# Shaping a minibinder against a DUF3310 domain-containing protein

Our target was a DUF3310 domain-containing protein: MNYSMNGTEQENALMPKDNVNHPDHYTQGGVECIDAITAATVNKTGIEAVCVANVIKYLWRYELKNGEEDVRKAQWYLNRLVAELEKQHESGN

We started from this minibinder: MSKKEKIKAAMKFFAEELNETAKSLYEKGLLKKKLEIKDTENVTIDDLESAYLSIQKELYEGGYIKEFDEIEDKYMDKLIEIYKELNQ

The two are predicted to dock like this:
């Protein structure tokens, strides 16, 4: 079975995943979003960890939820993360 | 009301909502300390960000992932809107 036949026809026929509102937006490829977040933040604390967690949350789910709006939310947290890292760098002085 | 005054009112309202949320979470035992913005009338964007992220930090570090996610969904649009208005 080739890729385009199975993926394309099923995705098009089931395009209204958002109408179902099922929990797949947090489960991708057999991995729960929270497990990915936990792994990415295992060595992080404070505001850095919060920002990374929310970046992952929004990038994980945006196609199944609010699309571009969720990507913009991830962008906000990424910018906040940059600011936090810059603050930590300055406080080393 | 001018744009500046509307933004100030929105920031005050958001600070008051954050205070109510923090109080509720503290009473439930999900926060280790009572987090409160004392001067909501003269609140800054830095005050709002710090309070919001402090709540998020405690929920995440405490393992209260459901509440972490719910609070984020509740307030993220408000925080971003305030930030965008202040940078215009």
């Amino acid at each position: 079975m080739n890729y385009s036949m199975n993926g394309t026809e099923q995705e098009n026929a089931l395009m209204p995943k958002d109408n179902v509102n099922h929990p797949d937006h947090y489960t991708q490829g057999g991995v729960e979003c929270i497990d990915a977040i936990t792994a990415a933040t295992v060595n992080k604390t404070g505001i850095e960890a919060v920002c990374v967690a929310n970046v992952i949350k929004y990038l994980w789910r945006y196609e199944l939820k609010n699309g571009e709006e969720d990507v913009r939310k991830a962008q906000w947290y990424l910018n906040r993360l940059v600011a936090e890292l810059e603050k930590q760098h300055e406080s080393g002085n | 009301m001018s744009k500046k005054e509307k933004i100030k009112a929105a920031m005050k309202f958001f600070a008051e909502e954050l205070n109510e949320t923090a109080k509720s979470l503290y009473e439930k035992g999900l926060l280790k300390k009572k987090l409160e913005i004392k001067d909501t009338e003269n609140v800054t964007i830095d005050d709002l960000e710090s309070a919001y992220l402090s709540i998020q930090k405690e929920l995440y570090e405490g393992g209260y992932i459901k509440e972490f996610d719910e609070i984020e969904d509740k307030y993220m649009d408000k925080l971003i809107e305030i930030y965008k208005e202040l940078n215009q």

Nobody measured binding here; every structure and outcome was a computer prediction.

## The binder's second and third helices

Let's begin with Y60→L. Introducing it into the binder left the predicted affinity about unchanged. The tyrosine had rested against the target's I37, T41 and A53, with a hydrogen bond to T41. Leucine kept A53 and traded the others for A49 and V50, while the binder's F68 lost touch with V50. One nonpolar contact apparently substituted for another, and we kept the starting design.

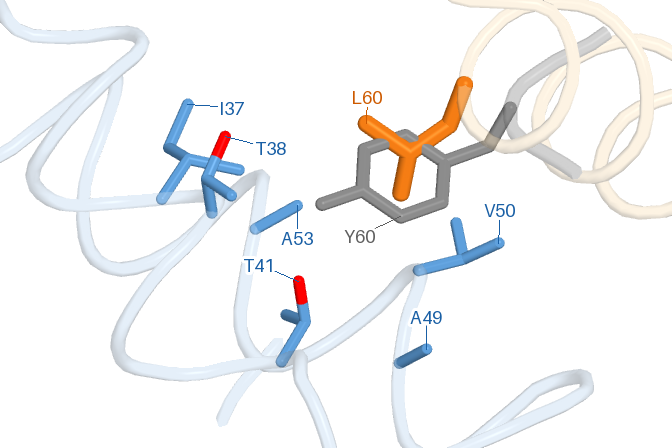
Y60→L near target I37, T41, A49, V50 and A53, with the old side chain gray, the new one orange and target residues blue. Dashes in these pictures mark polar contacts in a single prediction; the text follows the consensus of the predictions, so the two can differ.

After E72→V + M76→K, the predicted affinity was lower. The binder's E72 had formed a salt bridge with target K57 and hydrogen bonds to Y58 and Y77, while its M76 lay against target K73, W76 and Y77. This candidate could not be placed reliably. Valine cannot make those polar bonds, and lysine would bring positive charge near K73, so either mutation could have been responsible.

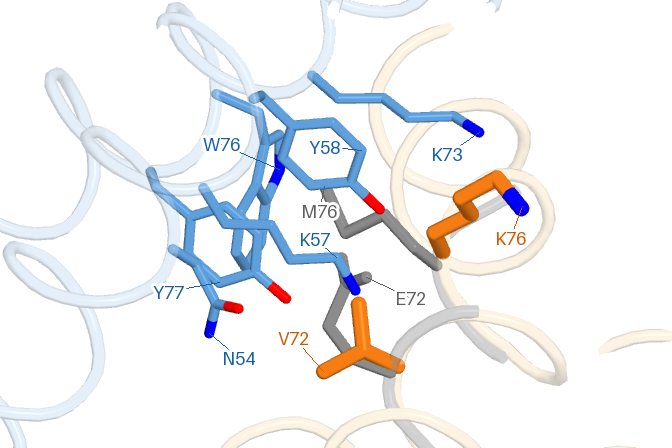
E72→V + M76→K, overlaid on the earlier pose, with target K57, Y58, K73, W76 and Y77.

Once Y60→G + E72→M was made, the binder was expected to grip more loosely than the best design so far. No dependable complex emerged. Glycine removed the ring beside target I37 and T41, and it tends to weaken helices. Methionine offered length but no charge for target K57. We could not separate these effects.

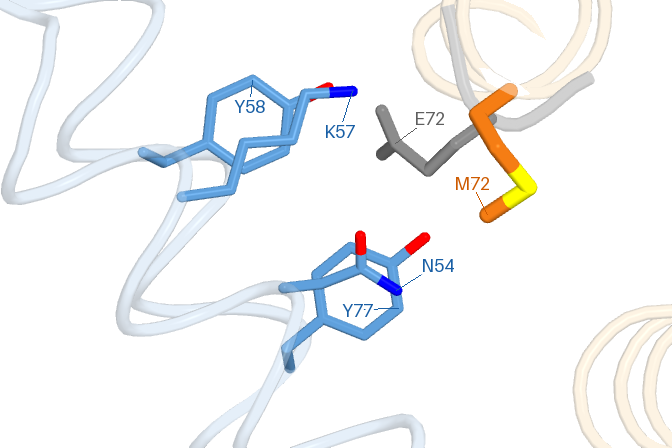
E72→M, overlaid on the earlier pose, with target N54, K57, Y58 and Y77.

Q56→I + L79→V was evaluated next, and the predicted effect was neutral. Isoleucine kept the glutamine's contact with target V50 and also reached Y77, while valine, like leucine, touched target W76. Nearby packing showed both gains and losses. Both new side chains seemed able to cover these nonpolar surfaces, but neither was carried forward.

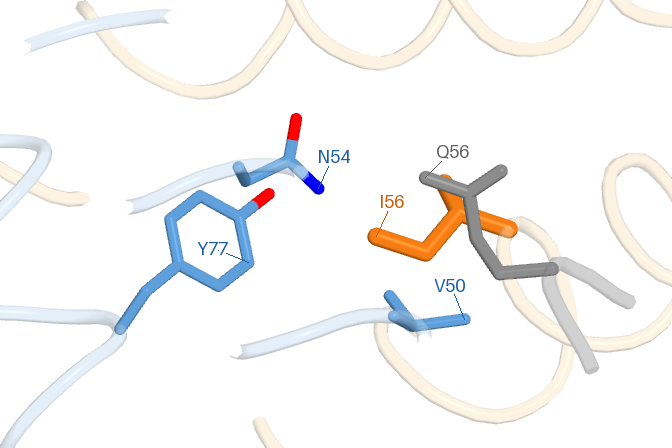
Q56→I beside target V50, N54 and Y77.

Introducing F68→Y + D77→Y decreased the computed affinity. The binder's F68 had nestled against target V50, A53 and N54, and its D77 had paired with target K73, though close to the like-charged E69. With the new arrangement uncertain, we could only suspect a poorly accommodated hydroxyl at 68 or the missing salt bridge at 77.

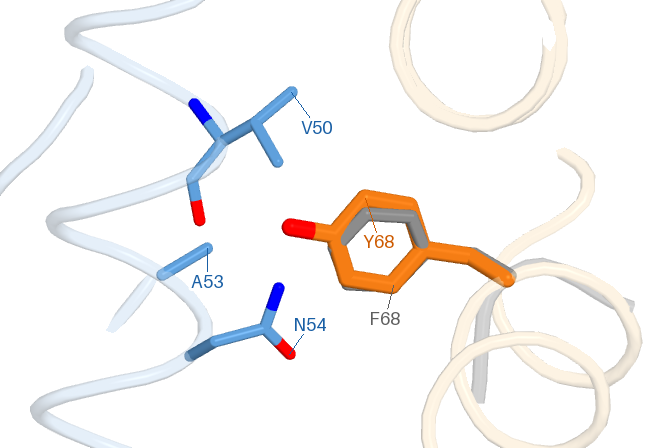
F68→Y, superimposed on the earlier pose, with target V50, A53 and N54.

## Around the target's G46, I47 and R80

After L53→G + E61→W, the modelled affinity fell. The binder's L53 had leaned on target I47 and R80, and its E61 had hydrogen-bonded to the backbone of target G46, in a loop. No trustworthy pose remained. Glycine may have cost packing and helix stability, or tryptophan may have crowded the loop.

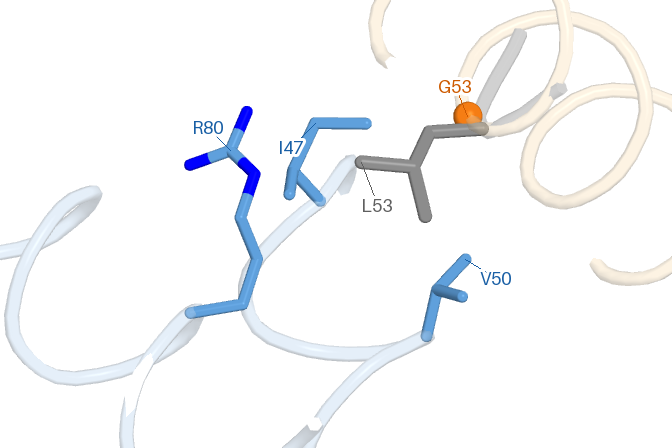
L53→G, superimposed on the earlier pose, with target I47, V50 and R80.

With E61→L + F68→Y in place, the predicted grip was looser than that of the best design so far, and the binder's placement was unclear. Leucine's side chain could not hydrogen-bond to target G46, and tyrosine again added a polar group near target V50 and A53. Both candidates containing F68→Y had lost ground, which made it a suspect, although neither isolated it.

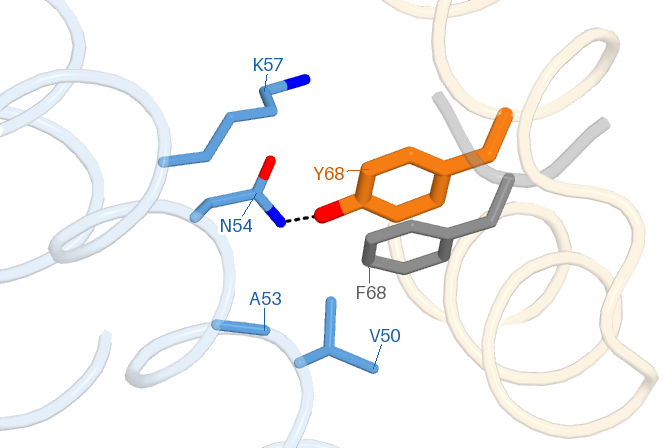
F68→Y beside target V50, A53, N54 and K57.

E49→V was evaluated alone, and the prediction was unfavorable. The glutamate had lain against target W76 and formed a salt bridge with R80; with valine, the complex was unresolved. A short, branched, uncharged side chain probably could not do both jobs.

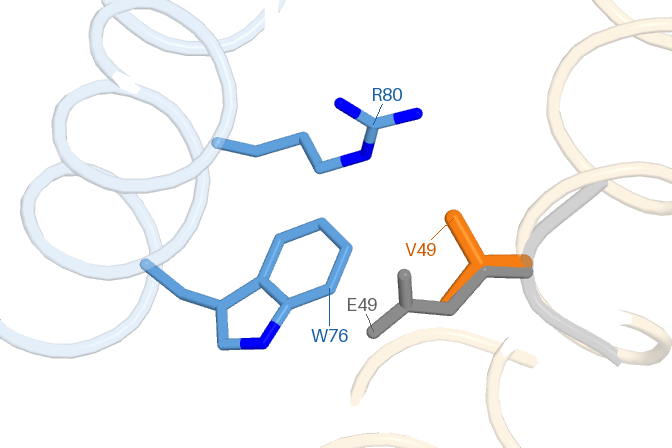
E49→V, laid over the earlier pose, with target W76 and R80.

Introducing E49→D + Y60→M lowered the predicted affinity and left no reliable structure. Aspartate kept the charge but shortened the reach toward target W76 and R80, hinting that length mattered. However, methionine also removed the ring and hydroxyl that had met target T41, so the cause stayed open.

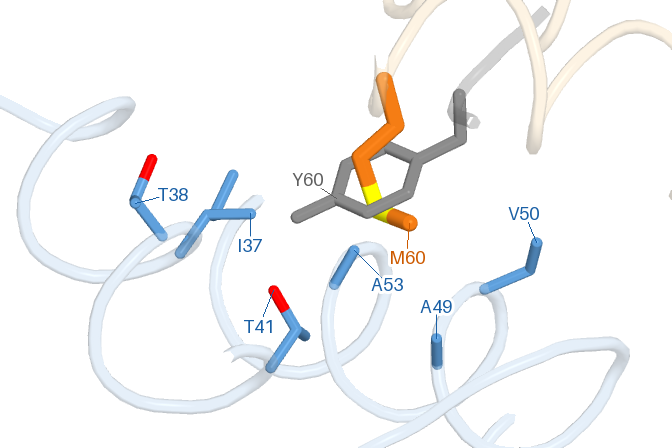
Y60→M among target I37, T41, A49, V50 and A53.

## Around the target's W76, Y77 and I34

After Y52→M + I65→L, the predicted affinity was far higher. The binder's Y52 had hydrogen-bonded to target Y77, whereas methionine settled against target W76. Leucine at 65 touched target I34, just as isoleucine had. Elsewhere, the binder's Q56 gained hydrogen bonds to target N54 and Y77, and its D73 gained one to target Y58.

Flexible methionine suits an aromatic surface, and removing the tyrosine may have freed Y77 to partner with the glutamine. Still, the mutations arrived together, so neither earned the credit alone. This became the best design so far, and we carried both forward.

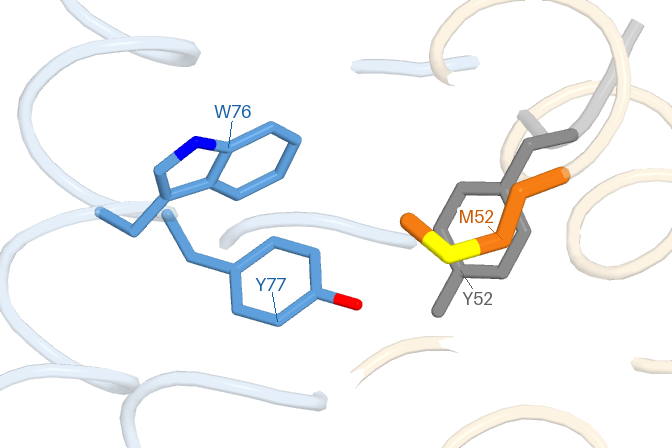
Y52→M beside target W76 and Y77.

Once E49→T was made in that design, the binder was expected to grip far more loosely. Here E49 had touched target W76 without the salt bridge to R80, and threonine gave no convincing pose. That suggested more than charge was involved: like valine and aspartate, threonine is shorter than glutamate and less comfortable in a helix.

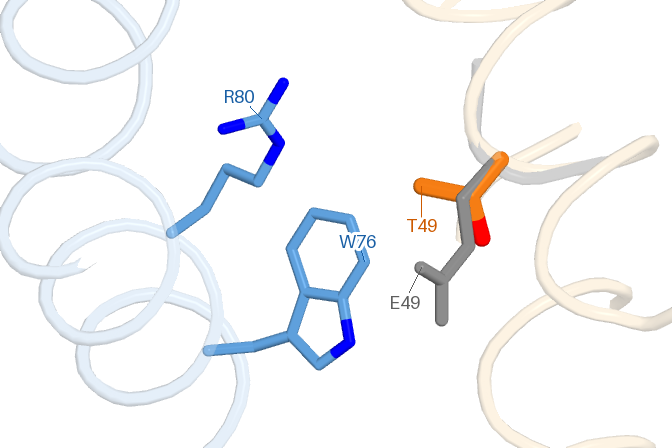
E49→T beside target W76 and R80.

## Around the target's K57, Y58 and R61

D69→I + D73→N was evaluated, and the prediction was strongly unfavorable. Both binder aspartates had formed salt bridges with target K57, and D73 had also engaged target R61 and Y58. The new contacts could not be established, but neutralizing both acids plausibly left this positive patch poorly matched.

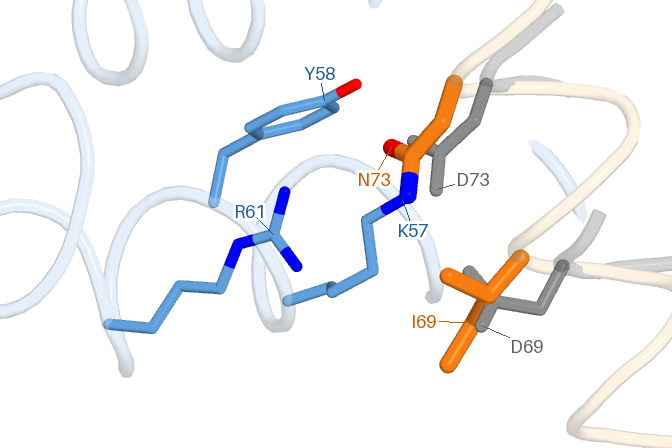
D69→I + D73→N facing target K57, Y58 and R61.

Introducing E49→Q + D73→S sharply decreased the computed affinity, leaving the binding geometry in doubt. Glutamine preserved the length that had reached target W76, but not the charge. Serine could not replace the salt bridges to target K57 and R61. Polarity alone was apparently insufficient at one or both positions.

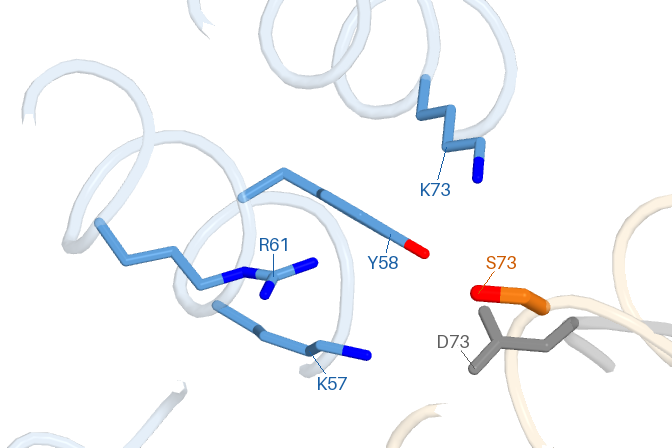
D73→S facing target K57, Y58, R61 and K73.

After E72→L, the predicted affinity was far lower, with no credible complex. This time the mutation at 72 stood alone. Glutamate had linked target K57, Y58 and Y77 through charge and hydrogen bonding. Leucine, like valine and methionine earlier, offered neither, so the carboxylate was probably what this site needed.

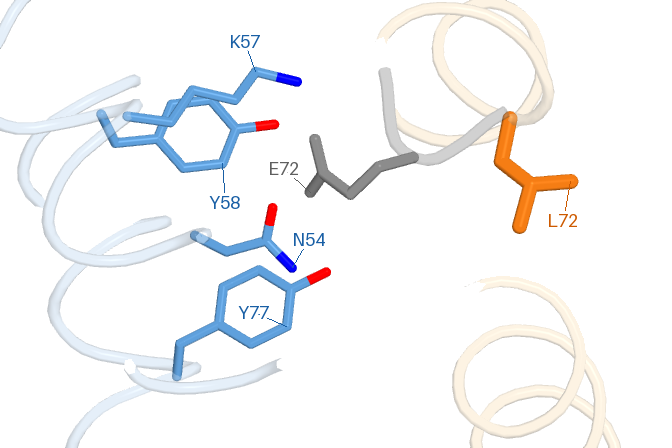
E72→L, laid over the earlier pose, with target N54, K57, Y58 and Y77.

## The target's K73 surface and G46 loop

With M76→F in place, the modelled grip was far looser than that of the best design so far. Phenylalanine touched the same target residues as methionine, K73, W76 and Y77, but the binder shifted. Its M52 and L53 came away from W76 while its I80 moved onto it, and its D73 lost the hydrogen bond to target Y58. The rigid ring may have displaced its neighbors where methionine could bend to fit.

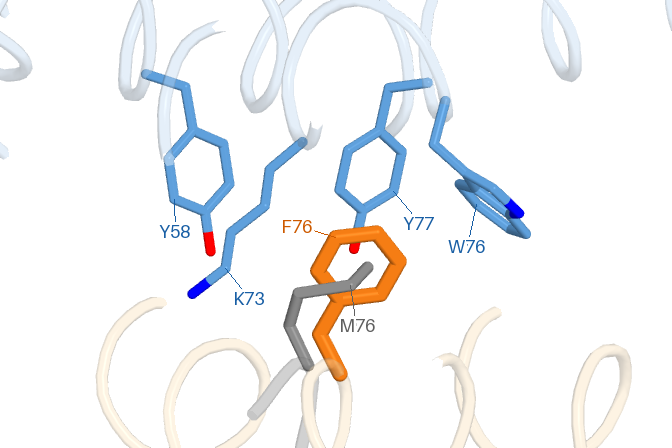
M76→F among target Y58, K73, W76 and Y77.

K57→A, at the binder's own lysine 57, was evaluated, and the prediction was favorable. Lysine had touched target G46 and I47; alanine kept only G46. The binder's Y60 gained contact with target A49, and its I80 with target K73. Meanwhile, its E61 lost the hydrogen bond to G46, and its D73 lost its links to target K57 and Y58. These contacts did not readily explain the gain, though alanine's preference for helices may have helped. We kept the mutation.

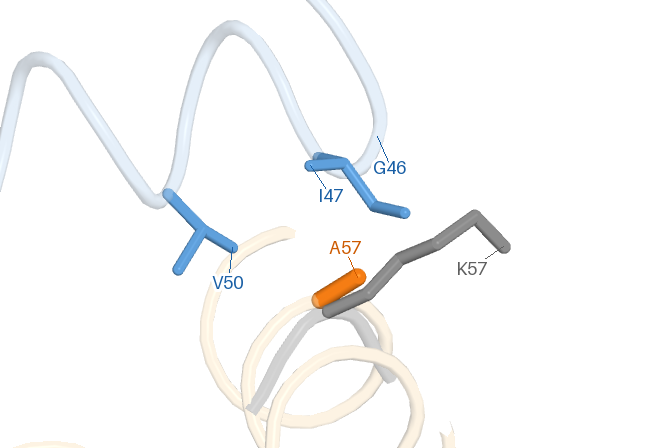
Binder K57→A beside target G46, I47 and V50.

## The whole interface

The best design overall carried Y52→M + K57→A + I65→L. It was predicted to bind far better than the starting design, with a confidently modelled interface.

Its sequence was: MSKKEKIKAAMKFFAEELNETAKSLYEKGLLKKKLEIKDTENVTIDDLESAMLSIQAELYEGGYLKEFDEIEDKYMDKLIEIYKELNQ

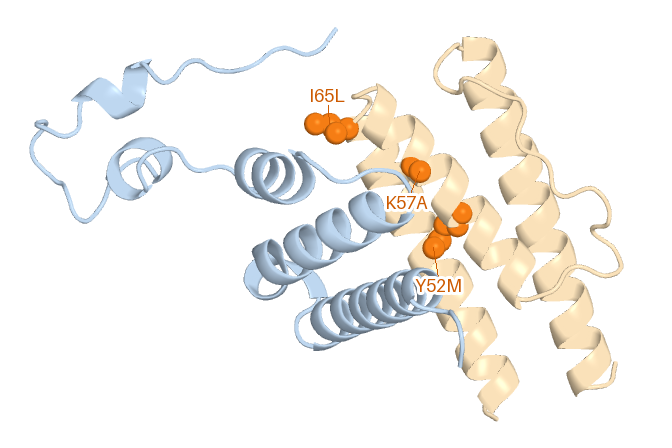
The final complex, with the target pale blue, the binder pale orange and the side chains from Y52→M + K57→A + I65→L as orange spheres.

So what did this target want? The predictions favored acidic binder side chains opposite its positive ones: E72 amid target K57, Y58 and Y77, D69 and D73 facing K57 and R61, and a full-length E49 beside W76 and R80. The evidence was clearest for E49 and E72, each mutated alone.

Around those acids, they favored flexible nonpolar packing, with binder M52, L53 and M76 against target W76. Binder F68 covered target V50 and A53, L65 met I34, and Q56 supplied hydrogen bonds to N54 and Y77. A small alanine at binder position 57 suited the target's G46 loop, while 56, 60 and 79 accepted aliphatic replacements in the starting design.

The predictions argued against shortening the binder's E49, making 72 nonpolar or putting phenylalanine at 76. More tentatively, since the mutations came in pairs, they also disfavored neutralizing the binder's interface aspartates, tyrosine at 68 and glycine in its second helix.